Mutating a minibinder against a fibrinogen-type coiled coil

The target is the fibrinogen alpha/beta/gamma chain coiled-coil domain from Penicillium roqueforti.

Target sequence: MRQALSPDPVVFNDSHQAWANSEGTTLLETLKTLSQAVKDLQKRADTQGQDIQDTNKSLKDTQKQPEDTQKTLEEAQNTLENTQIDLEEAQKGLIKYERTFDAHTIEYN

Starting binder: MSEEELLKKIEEIIELNEELAELSGENAKLAGKIADAYDEAIETGDPAKVRPRPRRLIKKMRRNAEKQQKIPEEIRERLR

Folding the sequences together gives this model.
């Protein structure tokens, strides 16, 4: 006859046990942070695309009336600089998110 | 520089911006799918079974961002 198991109270009946201990709790908080960070990245990518299209509308208007060309090119340069900064930040974040997720999961090919 | 040459450079910049914006739109869609995958992992407690696989989607976004990063230098060259 056995003894009753002395169950680990921090690991219980969650069918996956991923959230049941301090490492699982840290993973859960990390995934919530990653989900929000990627949602912020989605919004930034949408805004970036819209800003670029707005710039193209101005450039197309300038082709029809070129007297404003210098101003429109300066605005296009500013949009380009902001786009490049956002892309660099997105690249760094994506590398971090990939490494963080892989540390806690097994991926299928 | 003639006005005709400047307008031709502007057309080339418009085309490069269209490619840049198309990749931005694709990345917004991928980011939405990645966020959905992370939310599913949170809800189920089983991140290893989540589909689509976030790792594959992140790699696609990284490749798109790498393509995008080449475009600003091309545009700067035309603005010179």
């Amino acid at each position: 006859m056995r003894q009753a198991l002395s169950p680990d109270p921090v690991v219980f009946n969650d069918s996956h046990q991923a959230w049941a201990n301090s490492e699982g709790t840290t993973l859960l908080e990390t995934l919530k942070t990653l989900s929000q960070a990627v949602k912020d990245l989605q919004k930034r990518a949408d805004t970036q695309g819209q800003d670029i299209q707005d710039t193209n509308k101005s450039l197309k208007d300038t082709q029809k009336q070129p007297e404003d060309t210098q101003k429109t090119l300066e605005e296009a340069q500013n949009t380009l600089e902001n786009t490049q900064i956002d892309l660099e930040e997105a690249q760094k974040g994506l590398i971090k998110y990939e490494r963080t997720f892989d540390a806690h999961t097994i991926e299928y090919n | 520089m003639s006005e005709e040459e400047l307008l031709k450079k502007i057309e080339e910049i418009i085309e490069l911006n269209e490619e840049l914006a198309e990749l931005s739109g694709e990345n917004a869609k991928l980011a939405g799918k990645i966020a959905d995958a992370y939310d599913e992992a949170i809800e189920t407690g089983d991140p290893a079974k989540v589909r689509p696989r976030p790792r594959r989607l992140i790699k696609k976004m990284r490749r798109n961002a790498e393509k995008q990063q080449k475009i600003p230098e091309e545009i700067r060259e035309r603005l010179r």

All structures and binding effects described here were computed, and none was measured.

The first design combined Q69E and P72I, and predicted binding improved. In the binder's second helix, P72 had rested on target L80 and Q84, and isoleucine added target T83, while position 69 stayed against target L87. Binder R76 also gained a salt bridge to target E81, although two hydrogen bonds to target Q63 disappeared. Isoleucine offers more nonpolar surface and suits a helix better than proline, but the mutations were not tested separately. Both entered the parent sequence.

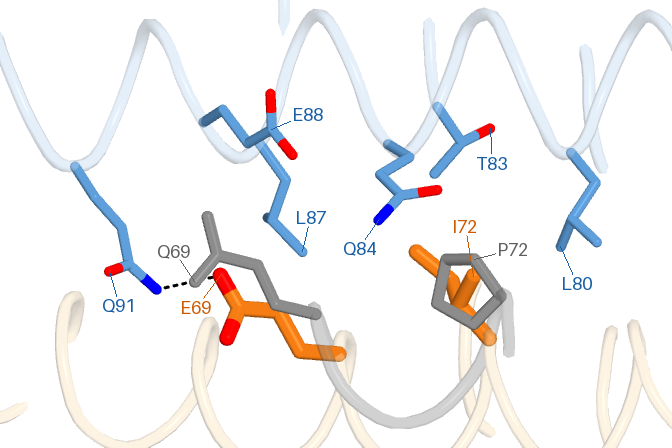
P72I and Q69E near target L80, T83, Q84 and L87, with old side chains gray, new ones orange and target residues blue. In every panel, a dashed line is a polar contact in that particular model; the text follows the consensus of the predictions, so the two can differ.

With A35E and D39E applied to the first helix, modelled binding persisted about unchanged. Position 35 still lay against target K39. Position 39 kept its hydrogen bond to target S35 but lost its salt bridge to K39, so the extra negative charge produced no new ion pair. The parent was kept.

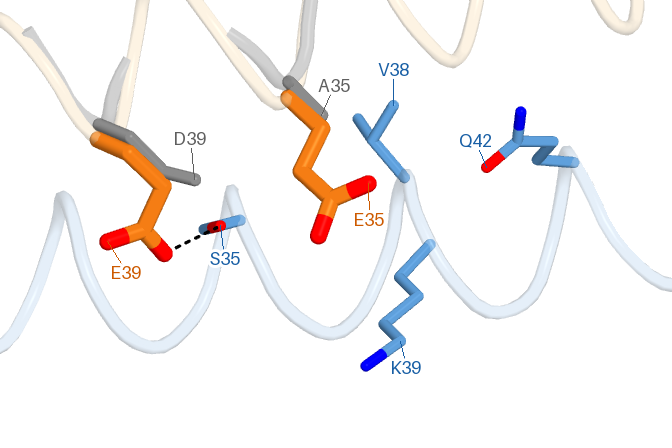
A35E and D39E beside target S35, V38, K39 and Q42.

Introducing I14Q lowered predicted binding. In the first helix, I14 had packed against target N56, L59 and K60. Glutamine retained the first two and the backbone hydrogen bond to N56, but lost K60, and binder E18's salt bridge to that lysine went too. A polar amide probably covered this patch less well than a hydrophobic side chain, and I14 stayed.

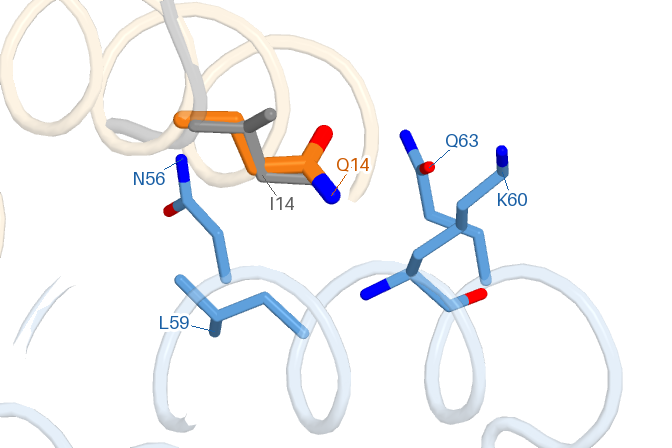
I14Q with target N56, L59, K60 and Q63.

Next, N17M with I75M kept computed binding steady. Binder N17 had touched target I52 and hydrogen-bonded to target N56. Methionine gave up that bond but reached target T55 and L59, possibly an even trade. Position 75 stayed on target L80, and neither mutation was adopted.

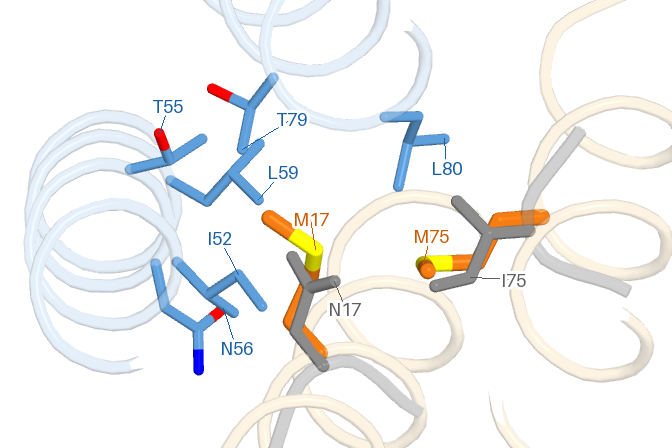
N17M and I75M with target I52, T55, N56, L59 and L80.

Predicted binding after D39Y remained comparable, leaving the parent in place. The aspartate's hydrogen bond to target S35 and salt bridge to target K39 both vanished, and tyrosine only grazed S35. Binder A35 picked up contacts with target S35 and V38, which may have compensated. As with D39E, the salt bridge looked dispensable.

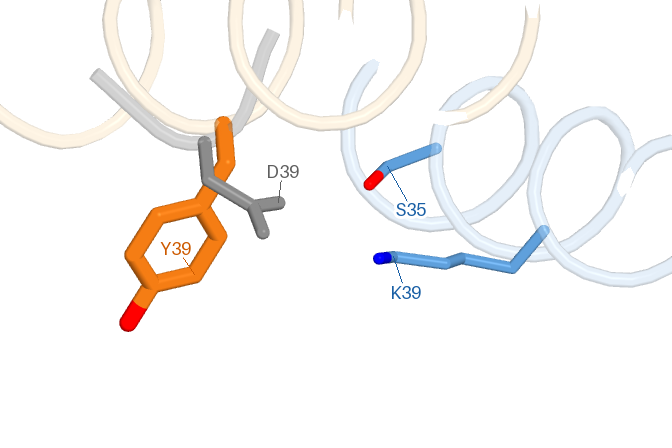
D39Y beside target S35 and K39.

When E18A and K59Q were applied, the modelled interaction held level. Alanine removed the first helix's salt bridge to target K60, while glutamine in the second helix turned a faint contact with target E98 into a hydrogen bond. The effects may have cancelled, or both may have been small. The pair was not retained.

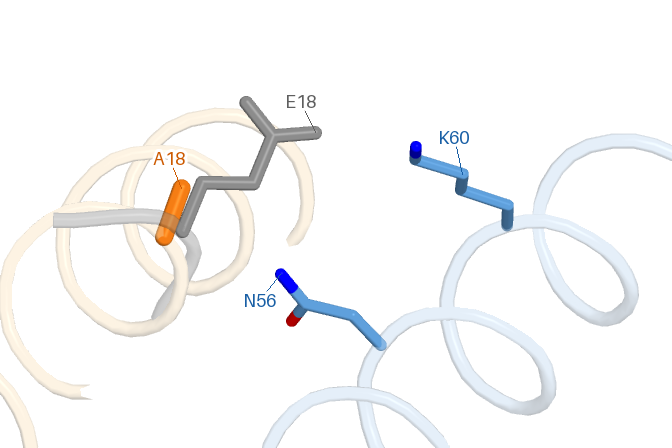
E18A near target N56 and K60.

Introducing I14P sharply lowered predicted binding. Proline kept the backbone hydrogen bond to target N56 and still touched target L59 and K60, but the binder shifted, pulling its L7 and I10 off target Q63. Proline lacks the amide hydrogen a helix needs, so distortion at this closely packed position was a plausible cause. The parent kept its isoleucine.

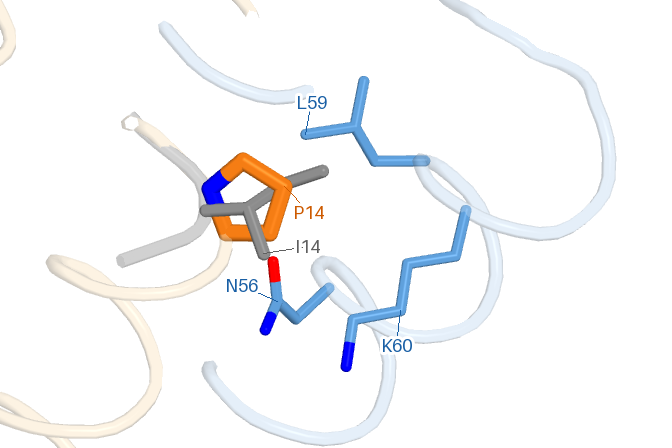
I14P with target N56, L59 and K60, the old binder overlaid on the new pose.

The combination of A65I and E74K raised computed binding. In the second helix, A65 had touched target L87 and Q91, and isoleucine extended this to target A90, while binder R62 settled against Q91. Fuller hydrophobic packing was the likelier explanation, since position 74 made no lasting target contact with either side chain, though a charge effect could not be excluded. Both were carried forward.

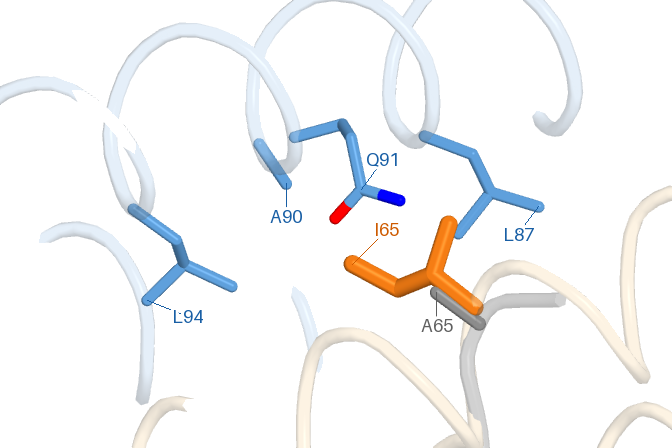
A65I among target L87, A90, Q91 and L94.

Predicted binding after P54I improved. The proline, early in the second helix, had made no consistent target contact, whereas isoleucine packed against the ring of target F101. Binder P47 also moved from target L27 to F101 and T105, and binder R62 lost its salt bridge to target E98. New nonpolar contact, perhaps with a more regular helix, apparently outweighed the losses. This design became the parent.

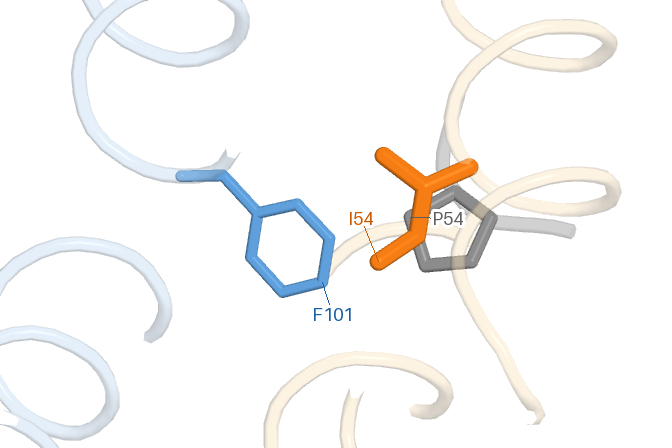
P54I beside target F101.

With I14Q and S24G applied together, modelled binding weakened greatly. Glutamine again lost target K60, along with binder E18's salt bridge. Further along the first helix, glycine removed the serine's hydrogen bond to target Q48 and barely reached that residue. The drop exceeded that of I14Q alone, suggesting that S24 mattered, although the parent had changed in between. Both were discarded.

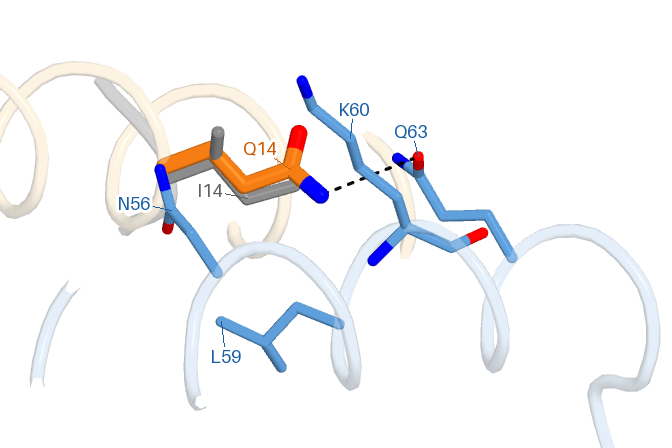
I14Q shown against target N56, L59, K60 and Q63.

Introducing E11P and I14F left predicted binding intact, and the parent stood. Position 11 only brushed target Q63 before and after. Phenylalanine packed against target N56 and K60 but not L59, and the binder's N-terminal end gained contacts. Binder E18's salt bridge was lost here too, so that loss alone probably did not explain I14Q. Position 14 seemed to accept another large hydrophobe, and proline was tolerated at the more peripheral position 11, at least in this pairing.

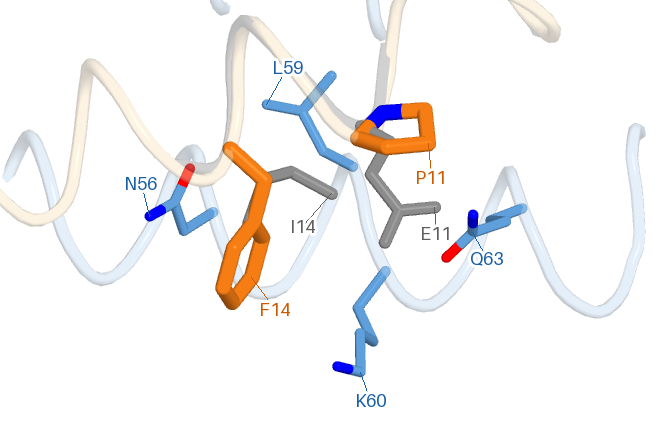
E11P and I14F near target N56, L59, K60 and Q63.

In the second helix, R62H with L79M kept computed binding steady. Histidine preserved a hydrogen bond to target Q91 and packing on target L94, but lost target I95 and the backbone bond to Q91. Methionine added target A76 to the leucine's contact with target Q77. These modest trades were not taken forward.

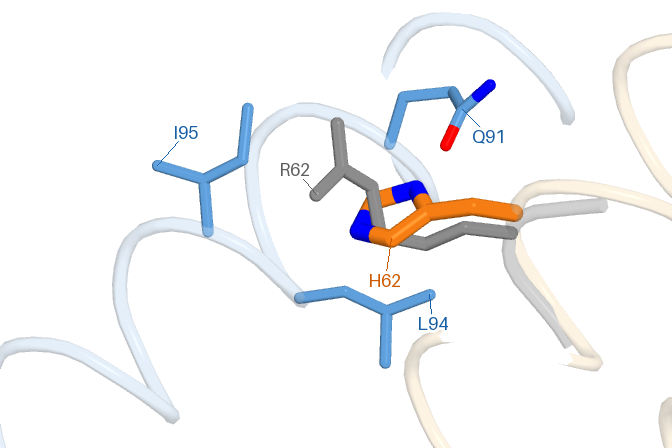
R62H with target Q91, L94 and I95.

Predicted binding after I58L and I65S deteriorated. Leucine matched the isoleucine's contacts with target L94 and E98, but serine lost target L87 and A90, keeping only Q91. Binder S24 also lost its hold on target Q48. A small polar residue probably left the nonpolar patch under position 65 uncovered, consistent with the earlier A65I pair, though neither design isolated that position. The parent was retained.

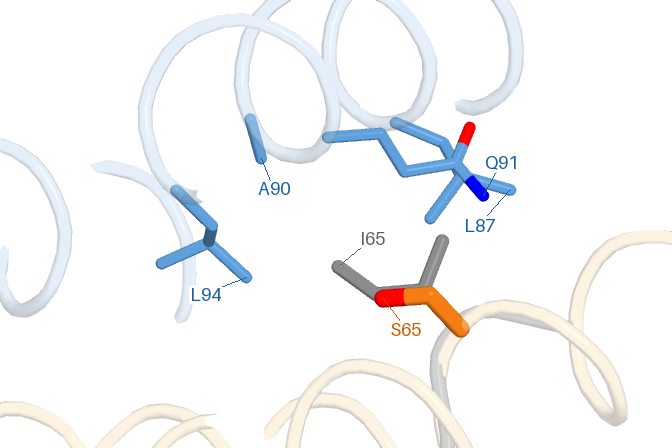
I65S among target L87, A90, Q91 and L94.

When I42L was applied, the expected binding persisted about unchanged. At the end of the first helix, leucine packed against target L28, L31 and K32 as isoleucine had, although the backbone hydrogen bond to target W19 was lost. Either aliphatic shape seemed to serve, and I42 remained.

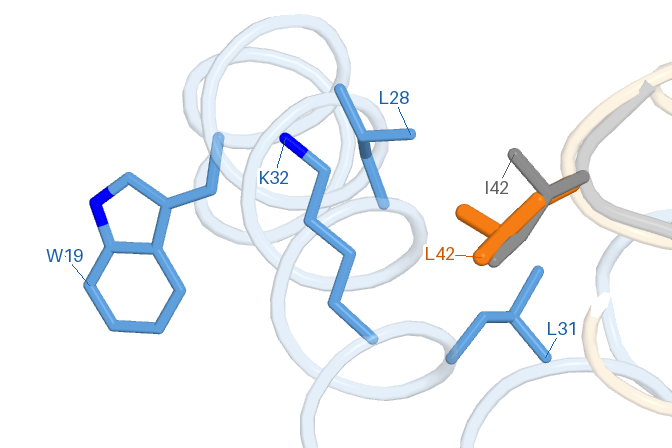
I42L with target W19, L28, L31 and K32.

Introducing E11M and A21G left predicted binding much as it was. Methionine skimmed target Q63 just as glutamate had, while glycine gave up most of the alanine's packing on target I52 and Q53. The contacts did not explain why that loss cost so little. Neither mutation was kept.

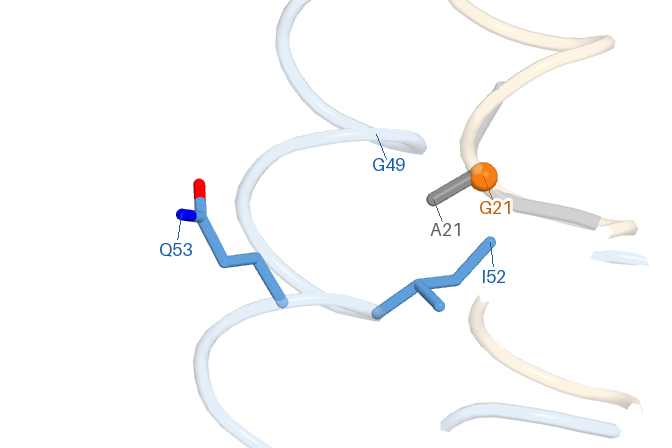
A21G near target G49, I52 and Q53.

The single mutation I75K lowered computed binding. Lysine still lay against target L80, so the local contacts explained little, although binder L20 lost target I52. Since methionine had been tolerated here alongside N17M, a charge beside the target leucine may have been the problem. The parent kept I75.

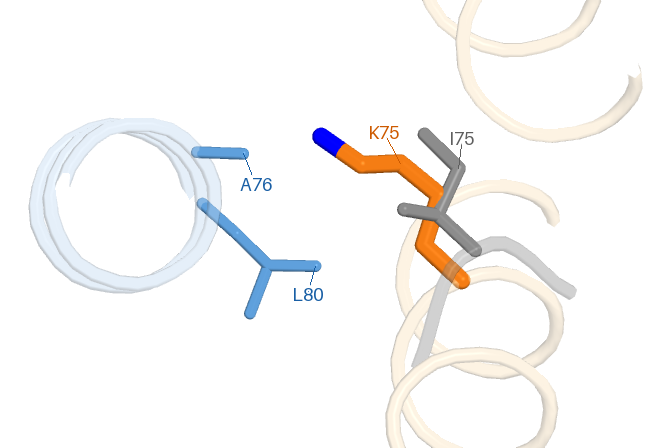
I75K beside target A76 and L80.

The best design overall carried P54I, A65I, Q69E, P72I and E74K, all in the second helix. It had a confidently modelled interface and was predicted to bind far better than the starting binder.

Final binder: MSEEELLKKIEEIIELNEELAELSGENAKLAGKIADAYDEAIETGDPAKVRPRIRRLIKKMRRNIEKQEKIIEKIRERLR

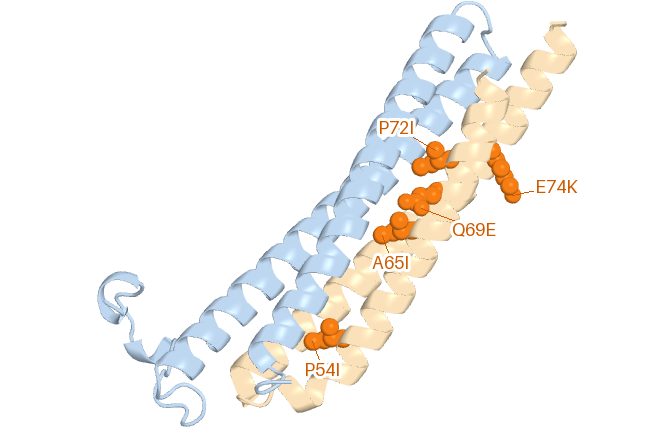
The final complex, with the target pale blue, the binder pale orange and the mutated side chains as orange spheres.

For this target, the predictions favored a hydrophobic stripe along the binder's second helix: I54 on target F101, I58 on L94, I65 on L87 and A90, I72 on L80 and T83, and an uncharged, nonpolar residue at 75 against L80. Of the three added isoleucines, only I54 was tested alone. On the first helix, they favored a large hydrophobe at 14 over target N56 and K60, and probably serine at 24 for its hydrogen bond to target Q48. Isoleucine or leucine suited position 42 against target L28 and L31, and binder Y38 stayed in the interface but was never varied.

The salt bridges from binder positions 18 and 39 appeared replaceable, and position 11 was permissive. The predictions argued against glutamine and especially proline at 14, against lysine at 75 and, less firmly because they came in pairs, against serine at 65 and glycine at 24.